# Recognition of the ARID5B ARID domain by a nanobody

A phenylalanine in a loop of the target lay among side chains from all three complementarity-determining regions (CDRs) and the framework of the starting nanobody. The target was the ARID domain of human AT-rich interactive domain-containing protein 5B.

Target sequence: RADEQAFLVALYKYMKERKTPIERIPYLGFKQINLWTMFQAAQKLGGYETITARRQWKHIYDELGGNPGSTSAATCTRRHYERLILPYERFIK

Starting nanobody: QLQLVESGGGLVQAGGSMRLSCAASRNIIDLEMGWHRQAPGKQRELVAKIINGITDYADSVKGRFTISRDNTKNTVYLQMNSLKVEDTAVYYCAASDYSRDILYWGQGTQVTVSS

A model of the two together, with the target as the first chain:
């Protein structure tokens, strides 16, 4: 929880300074994505490049609690990560 | 642009049944459809959702409510059985377009369950 807040503050600050502010959090169906959960799940799998190379974005979607009936879920999840988190991920490496 | 219009609400005795309908203005086959409700003084909550035949329900309605859809009519249904006073709420039809990251909401239909 404290780690989640620290992450969100750092992420929002970095993206704003980068001139790509996060203006809203996208939905996973009817529930907003938890950006901390998405980031942590991605870090566990080795980060953006590794997840993409191994075609594991469906695993991230499932970790976020997505409905298994969605057929576009992996692609949509990757695009949200690219837009909202990836610049920050690359910044802290 | 997607318009959603709910119907079928009204007054019902506890223990009774009611079916809500949601008419969509265009094809909904690729959308996740859902029903939410908001009771007086409470936050809006997900009740049921469906995509590609896969359904999920709030714990408070499992076994009593059934979501279904008829893609040829662009219509989603919520069959509500064994209704309780705590099911009293405004019920909203909703649609989620994953690819565009857009949520659409209907205007709501009132369901009132009297004891």
């Amino acid at each position: 929880r404290a780690d989640e807040q620290a992450f969100l503050v750092a992420l929002y600050k970095y993206m704003k300074e980068r001139k790509t502010p996060i203006e809203r959090i996208p939905y996973l169906g009817f529930k907003q994505i938890n950006l901390w959960t998405m980031f942590q799940a991605a870090q566990k799998l080795g980060g953006y490049e590794t997840i993409t190379a191994r075609r594991q974005w469906k695993h991230i979607y499932d970790e976020l609690g997505g409905n298994p009936g969605s057929t576009s879920a992996a692609t949509c999840t990757r695009r949200h990560y690219e837009r909202l988190i990836l610049p920050y991920e690359r910044f802290i490496k | 642009q997607l318009q959603l219009v709910e119907s079928g609400g009204g007054l019902v005795q506890a223990g009774g049944s009611m079916r809500l309908s949601c008419a969509a203005s265009r094809n909904i086959i690729d959308l996740e459809m859902g029903w939410h409700r908001q009771a007086p003084g409470k936050q809006r909550e997900l009740v049921a959702k469906i995509i590609n035949g896969i359904t999920d329900y709030a714990d408070s309605v499992k076994g009593r409510f059934t979501i279904s859809r008829d893609n040829t009519k662009n219509t989603v249904y919520l069959q509500m059985n064994s209704l309780k006073v705590e099911d009293t709420a405004v019920y909203y039809c909703a649609a989620s377009d994953y690819s565009r990251d857009i949520l659409y909401w209907g205007q709501g239909t009132q369901v009132t369950v009297s004891s």

All structures and outcomes came from computation, not experiment. Residues are numbered sequentially along each chain, without an antibody numbering scheme. Each trial made replacements in the best nanobody so far, called the incumbent.

## The CDR2 and CDR1 contacts

Trial 1 combined N52T in CDR2 with S99W in CDR3. Binder N52 had packed against target G69 and hydrogen-bonded to its backbone, while S99 had grazed target C76. The prediction was that this was probably a worse binder. T52 kept the bond but lost the packing, and W99 spread over target S72, T75, C76 and R79, apparently without compensating.

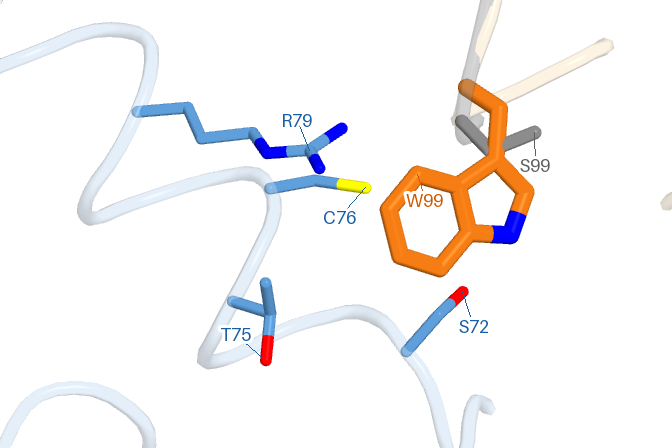
S99W beside target S72, T75, C76 and R79, with the old side chain gray, the new one orange and target residues blue. Only one of the repeated predictions is pictured each time, with dashes for its possible hydrogen bonds; some don't hold up in repeat predictions, and the text doesn't count them.

Trial 2 made E32Y in CDR1 and A95V in CDR3. E32 had touched target F30 and hydrogen-bonded to target N67, while A95 had scarcely reached F30. Applied to the incumbent, the pair probably yielded a looser binder in the model. Y32 bonded to the backbone of target P68 instead, and the pose shifted, drawing binder I51 off target N67, G69 and S70. The added bulk may have forced that move.

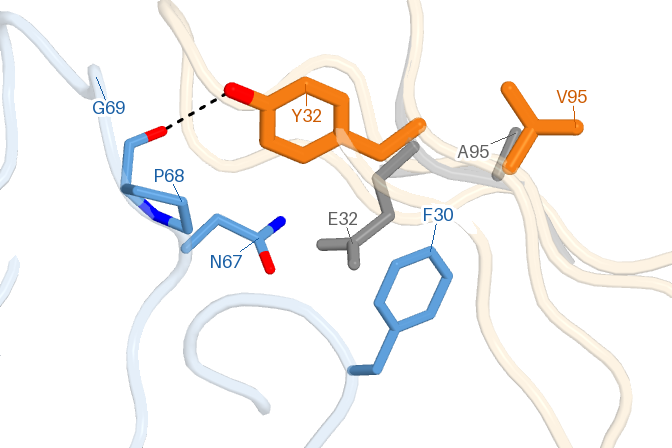
E32Y and A95V near target F30, N67 and P68, with the old binder laid onto the new pose.

## CDR3 along the target's R24–F30 loop

Trial 3 made Y98H and D101G. Y98 had contacted target L28, G29 and S70 and hydrogen-bonded to target Y61. D101 had formed a salt bridge with target R24 and met target P26, Y27 and H80. These replacements were predicted to help binding greatly, and both were carried forward.

H98 hydrogen-bonded to target G29, S70 and H80. G101 made backbone bonds to target R24 and Y27, and the backbone of binder R100 also reached R24. Smaller side chains plausibly let the main chain settle against the target, although neither replacement was tested alone.

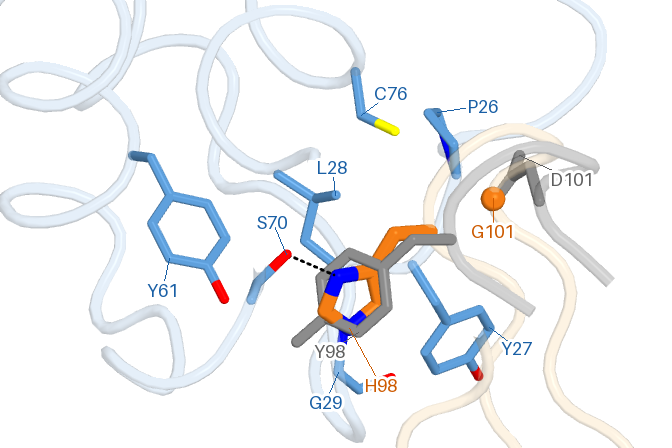
Y98H and D101G among target P26, Y27, L28, G29, Y61, S70 and C76.

Trial 4 combined N52Q, S96M and G101F. The old residues had bonded to the target backbone at G69, G29 and Y27, respectively. The computed verdict was a worse binder. Q52 had no steady contact, M96 exchanged its hydrogen bond for packing, and F101 reached target I33, Y61 and T77 but lost the backbone bond to target R24. Nonpolar contact seemed a poor substitute for these polar links.

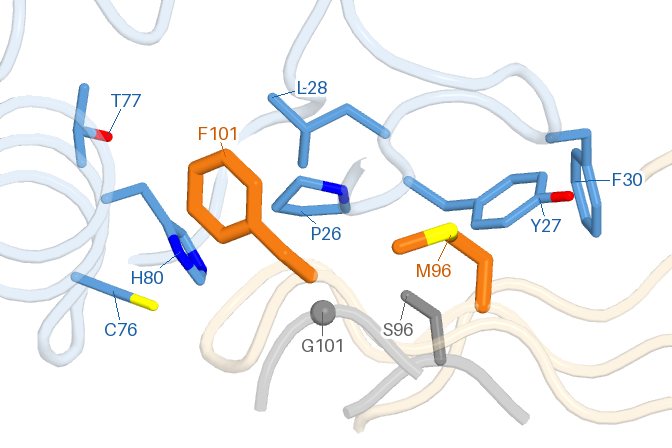
G101F and S96M near target P26, Y27, L28, F30 and H80.

Trial 5 made E32T, K49S and G101W. E32 and K49 had flanked target F30, while G101 had held target R24 and Y27. Together the replacements yielded a far looser predicted binder. T32 and S49 kept their predecessors' partners, whereas W101 reached target I33 and M38 and lost the R24 bond. Binder R100 also came near R24, so repulsion between positive charges may have contributed.

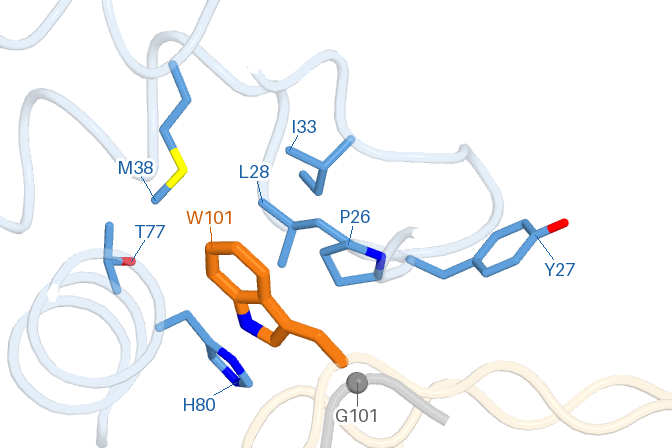
G101W among target P26, Y27, I33, M38 and H80.

## Around target F30

Trial 6 paired I54L in CDR2 with A94W at the base of CDR3. I54 had rested on target G69, and A94 on target F30. This change was predicted to hurt binding severely. No reliable pose emerged to explain it, though tryptophan may have overfilled the space beside F30.

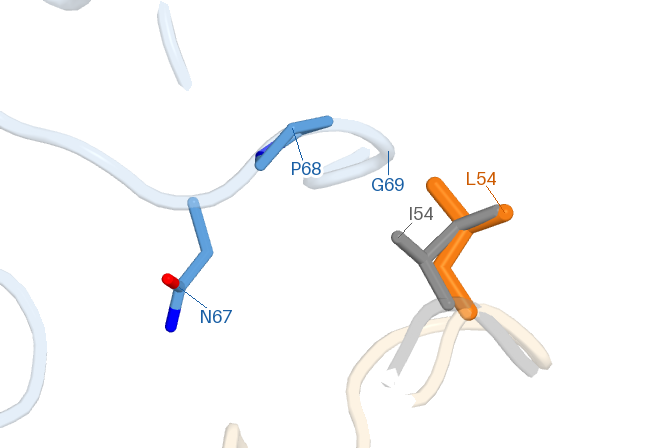
I54L beside target N67, P68 and G69.

Trial 7 made A94M and L103Y. Both old residues had touched target F30, and L103 also target Y27. The model marked this as a far worse binder and could not place it with confidence. Two losses involving a larger residue 94 suggested crowding, although the accompanying replacements could have been responsible.

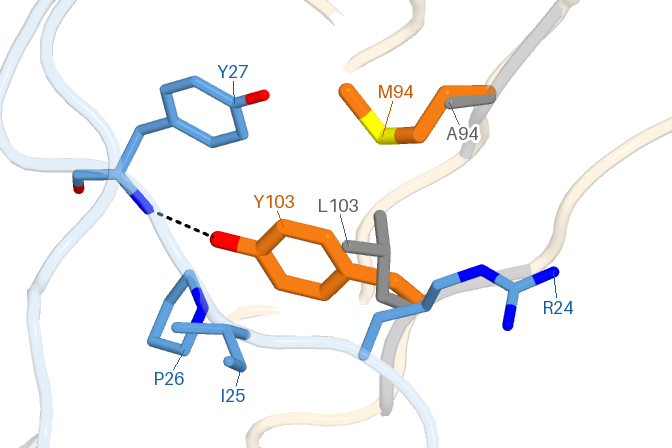
L103Y and A94M with target R24, I25, P26 and Y27, the old binder laid onto the new pose.

Trial 8 introduced G34Y in CDR1 and I102Y in CDR3. G34 had brushed target F30, and I102 had lain against target R24. In this nanobody, the tyrosines yielded looser modelled binding. Y34 packed against F30 and bonded to target N67, and Y102 bonded to R24. However, binder E32 and K49 lost F30, suggesting that Y34 displaced existing contacts.

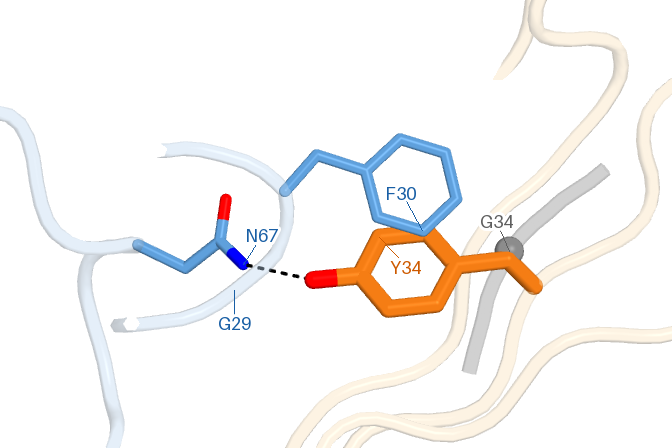
G34Y near target G29, F30 and N67.

## The middle of CDR3

Trial 9 made S96V and R100F. S96 had touched target F30 and bonded to the backbone of target G29, while R100 had engaged target R24 through its own backbone. Predicted binding hardly changed, and the incumbent stayed. V96 kept the packing without the bond, and F100 kept the backbone link. Neither original side chain appeared essential.

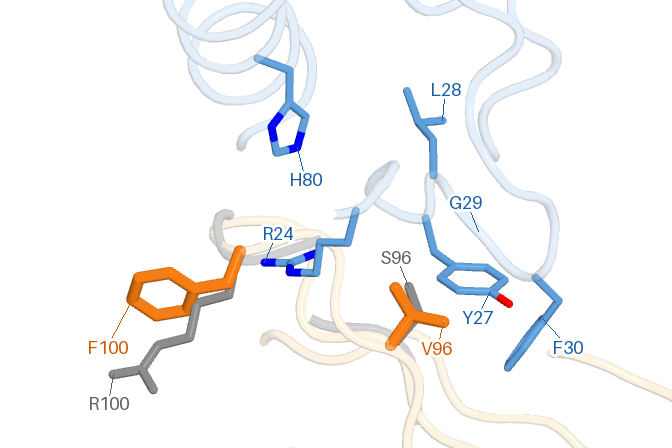
S96V and R100F near target R24, G29, F30 and H80.

Trial 10 combined S99E with G101D. S99 had skimmed target C76 and H80, and G101 had made backbone bonds to target R24 and Y27. The result was computed to be a worse binder. E99 touched target S72 and D101 restored the R24 salt bridge, but binder H98 lost its packing with target L28 and its bond to target G29. The charge pair apparently did not repay the disturbance to the loop.

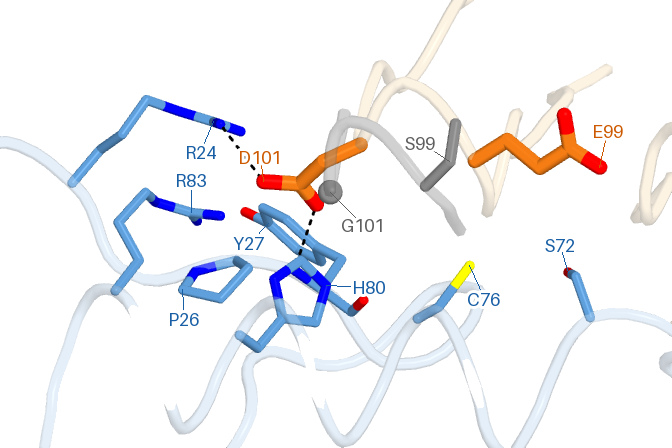
G101D and S99E near target R24, Y27, S72 and H80.

Trial 11 made K49F and H98I. K49 had touched target F30, while H98 had packed against target L28 and C76 and bonded to target G29, S70 and H80. The pair yielded a binder predicted to be about equivalent to the incumbent and was not kept. F49 still met F30, and I98 retained the packing and the backbone bond to H80. Fit at position 98 may have mattered more than side-chain hydrogen bonds.

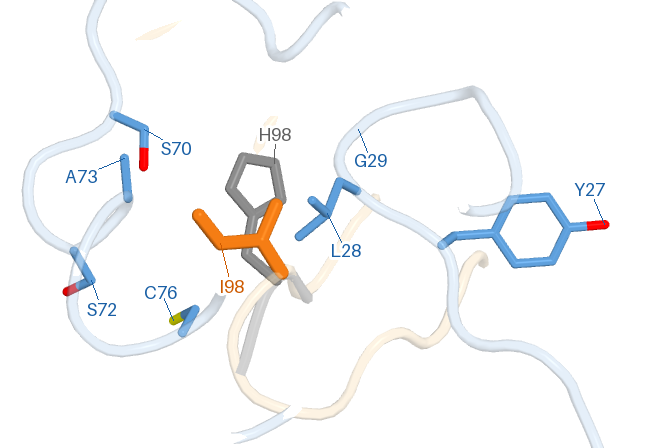
H98I among target L28, G29, S70 and C76.

## The flanks of the site

Trial 12 made I54V and I102L, at residues that had rested on target G69 and R24, respectively. These replacements were predicted to help binding and entered the incumbent. V54 and L102 kept the same partners, so the contacts did not explain the gain.

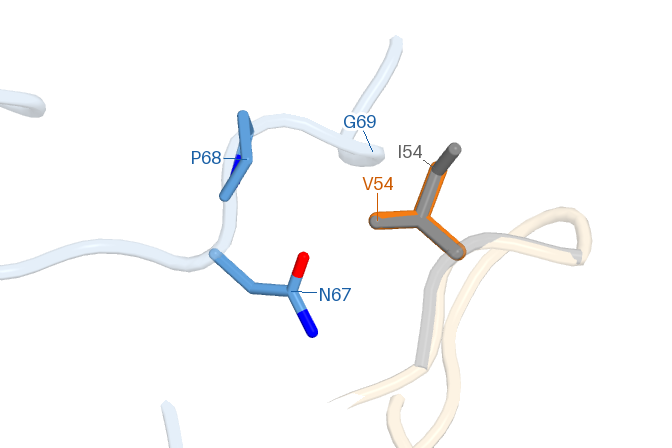
I54V beside target N67, P68 and G69.

Trial 13 combined N52G, D56N and S99E. N52 had bonded to target G69, D56 had lacked a steady partner, and S99 had grazed target C76 and H80. The prediction was a slightly better binder, and all three were carried forward. G52 gave up the bond, N56 remained unengaged, and E99 formed a salt bridge with R79 on a target helix. That bridge, absent in trial 10, may have helped, but its share was not isolated.

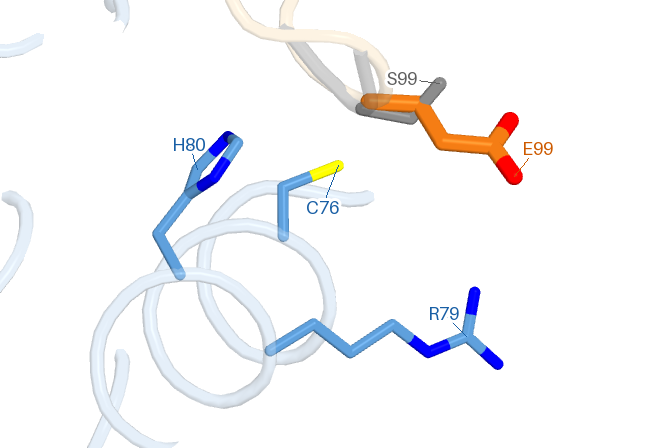
S99E beside target C76, R79 and H80.

## CDR2 and CDR3 across the target loop

Trial 14 made K49T and G101M. K49 had lain against target F30, and G101 had bonded to target R24 and Y27. Applied to the incumbent, they yielded far looser computed binding. T49 kept F30, but binder L46 lost it. M101 reached target I33 and L84 and, like the aromatic residues tried there, forfeited the R24 bond, a likely part of the cost.

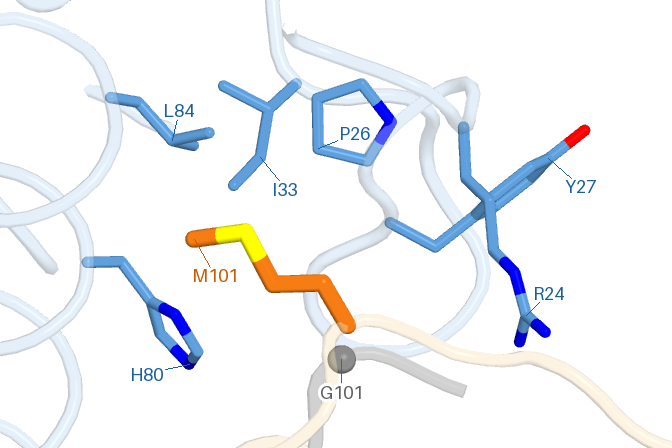
G101M among target R24, P26, Y27, I33, H80 and L84.

Trial 15 paired K49L with A95W. K49 had packed against target F30, which A95 had only brushed. The change hurt predicted binding. L49 left F30 for target N67, binder S96 also lost F30, and W95 still made little contact. A less complete enclosure of the ring was a plausible cause.

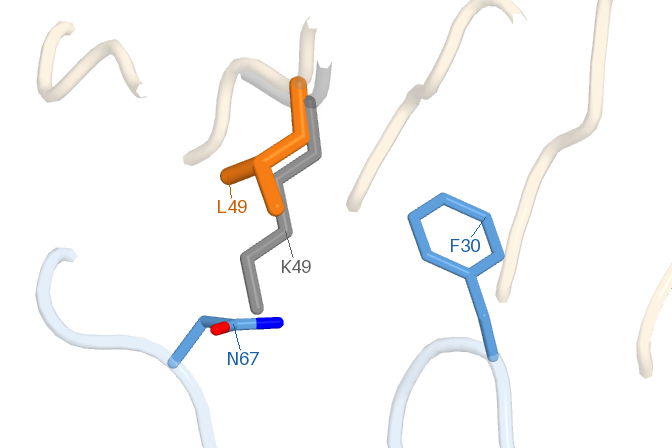
K49L near target F30 and N67.

Trial 16 made H98Y and G101V. H98 had touched target L28, Y61 and C76 and bonded to target G29 and H80, while G101 had held target R24 and Y27. The modelled result was a far worse binder. With no dependable pose, the contacts could not be read, but renewed bulk may have kept CDR3 from seating.

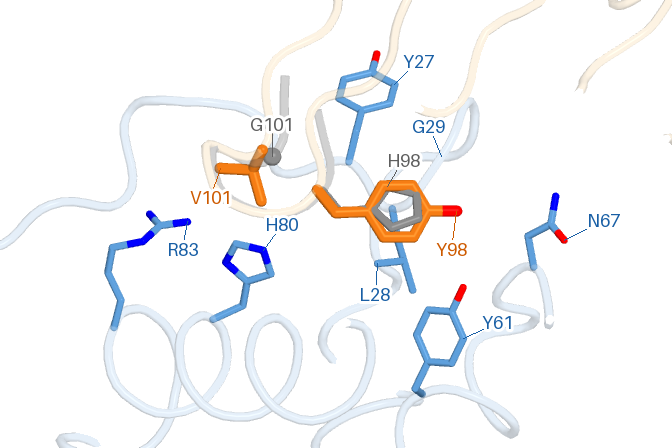
H98Y and G101V near target Y27, L28, G29, Y61 and H80.

## The whole interface

The best design came from trial 13 and carried N52G, I54V, D56N, Y98H, S99E, D101G and I102L. It was predicted to bind far better than the starting nanobody, through a confidently modelled interface.

Final nanobody: QLQLVESGGGLVQAGGSMRLSCAASRNIIDLEMGWHRQAPGKQRELVAKIIGGVTNYADSVKGRFTISRDNTKNTVYLQMNSLKVEDTAVYYCAASDHERGLLYWGQGTQVTVSS

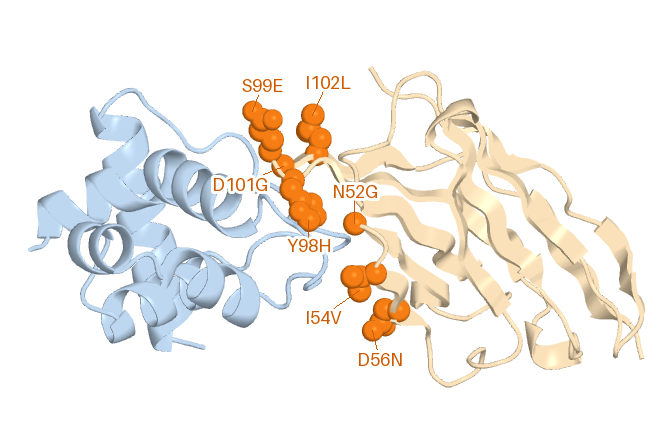
The final complex, with the target pale blue, the binder pale orange and side chains that differ from the start as orange spheres.

The predictions favored enclosing target F30 with binder E32, H36, L46, K49, A94, S96 and L103, while the aliphatic I51 and V54 covered the target loop around G69. In CDR3 they favored a moderately sized residue at 98, histidine or possibly isoleucine, and leucine at 102 against target R24. More tentatively, they favored glutamate at 99 facing target R79.

Most consistently, they favored glycine at binder position 101, with its backbone bonded to target R24 and Y27. Every design that replaced it fared worse, though always alongside other replacements. The changes to avoid were a side chain there and added bulk near target F30 at binder positions 32, 34, 94 and 95, even where that bulk made new contacts.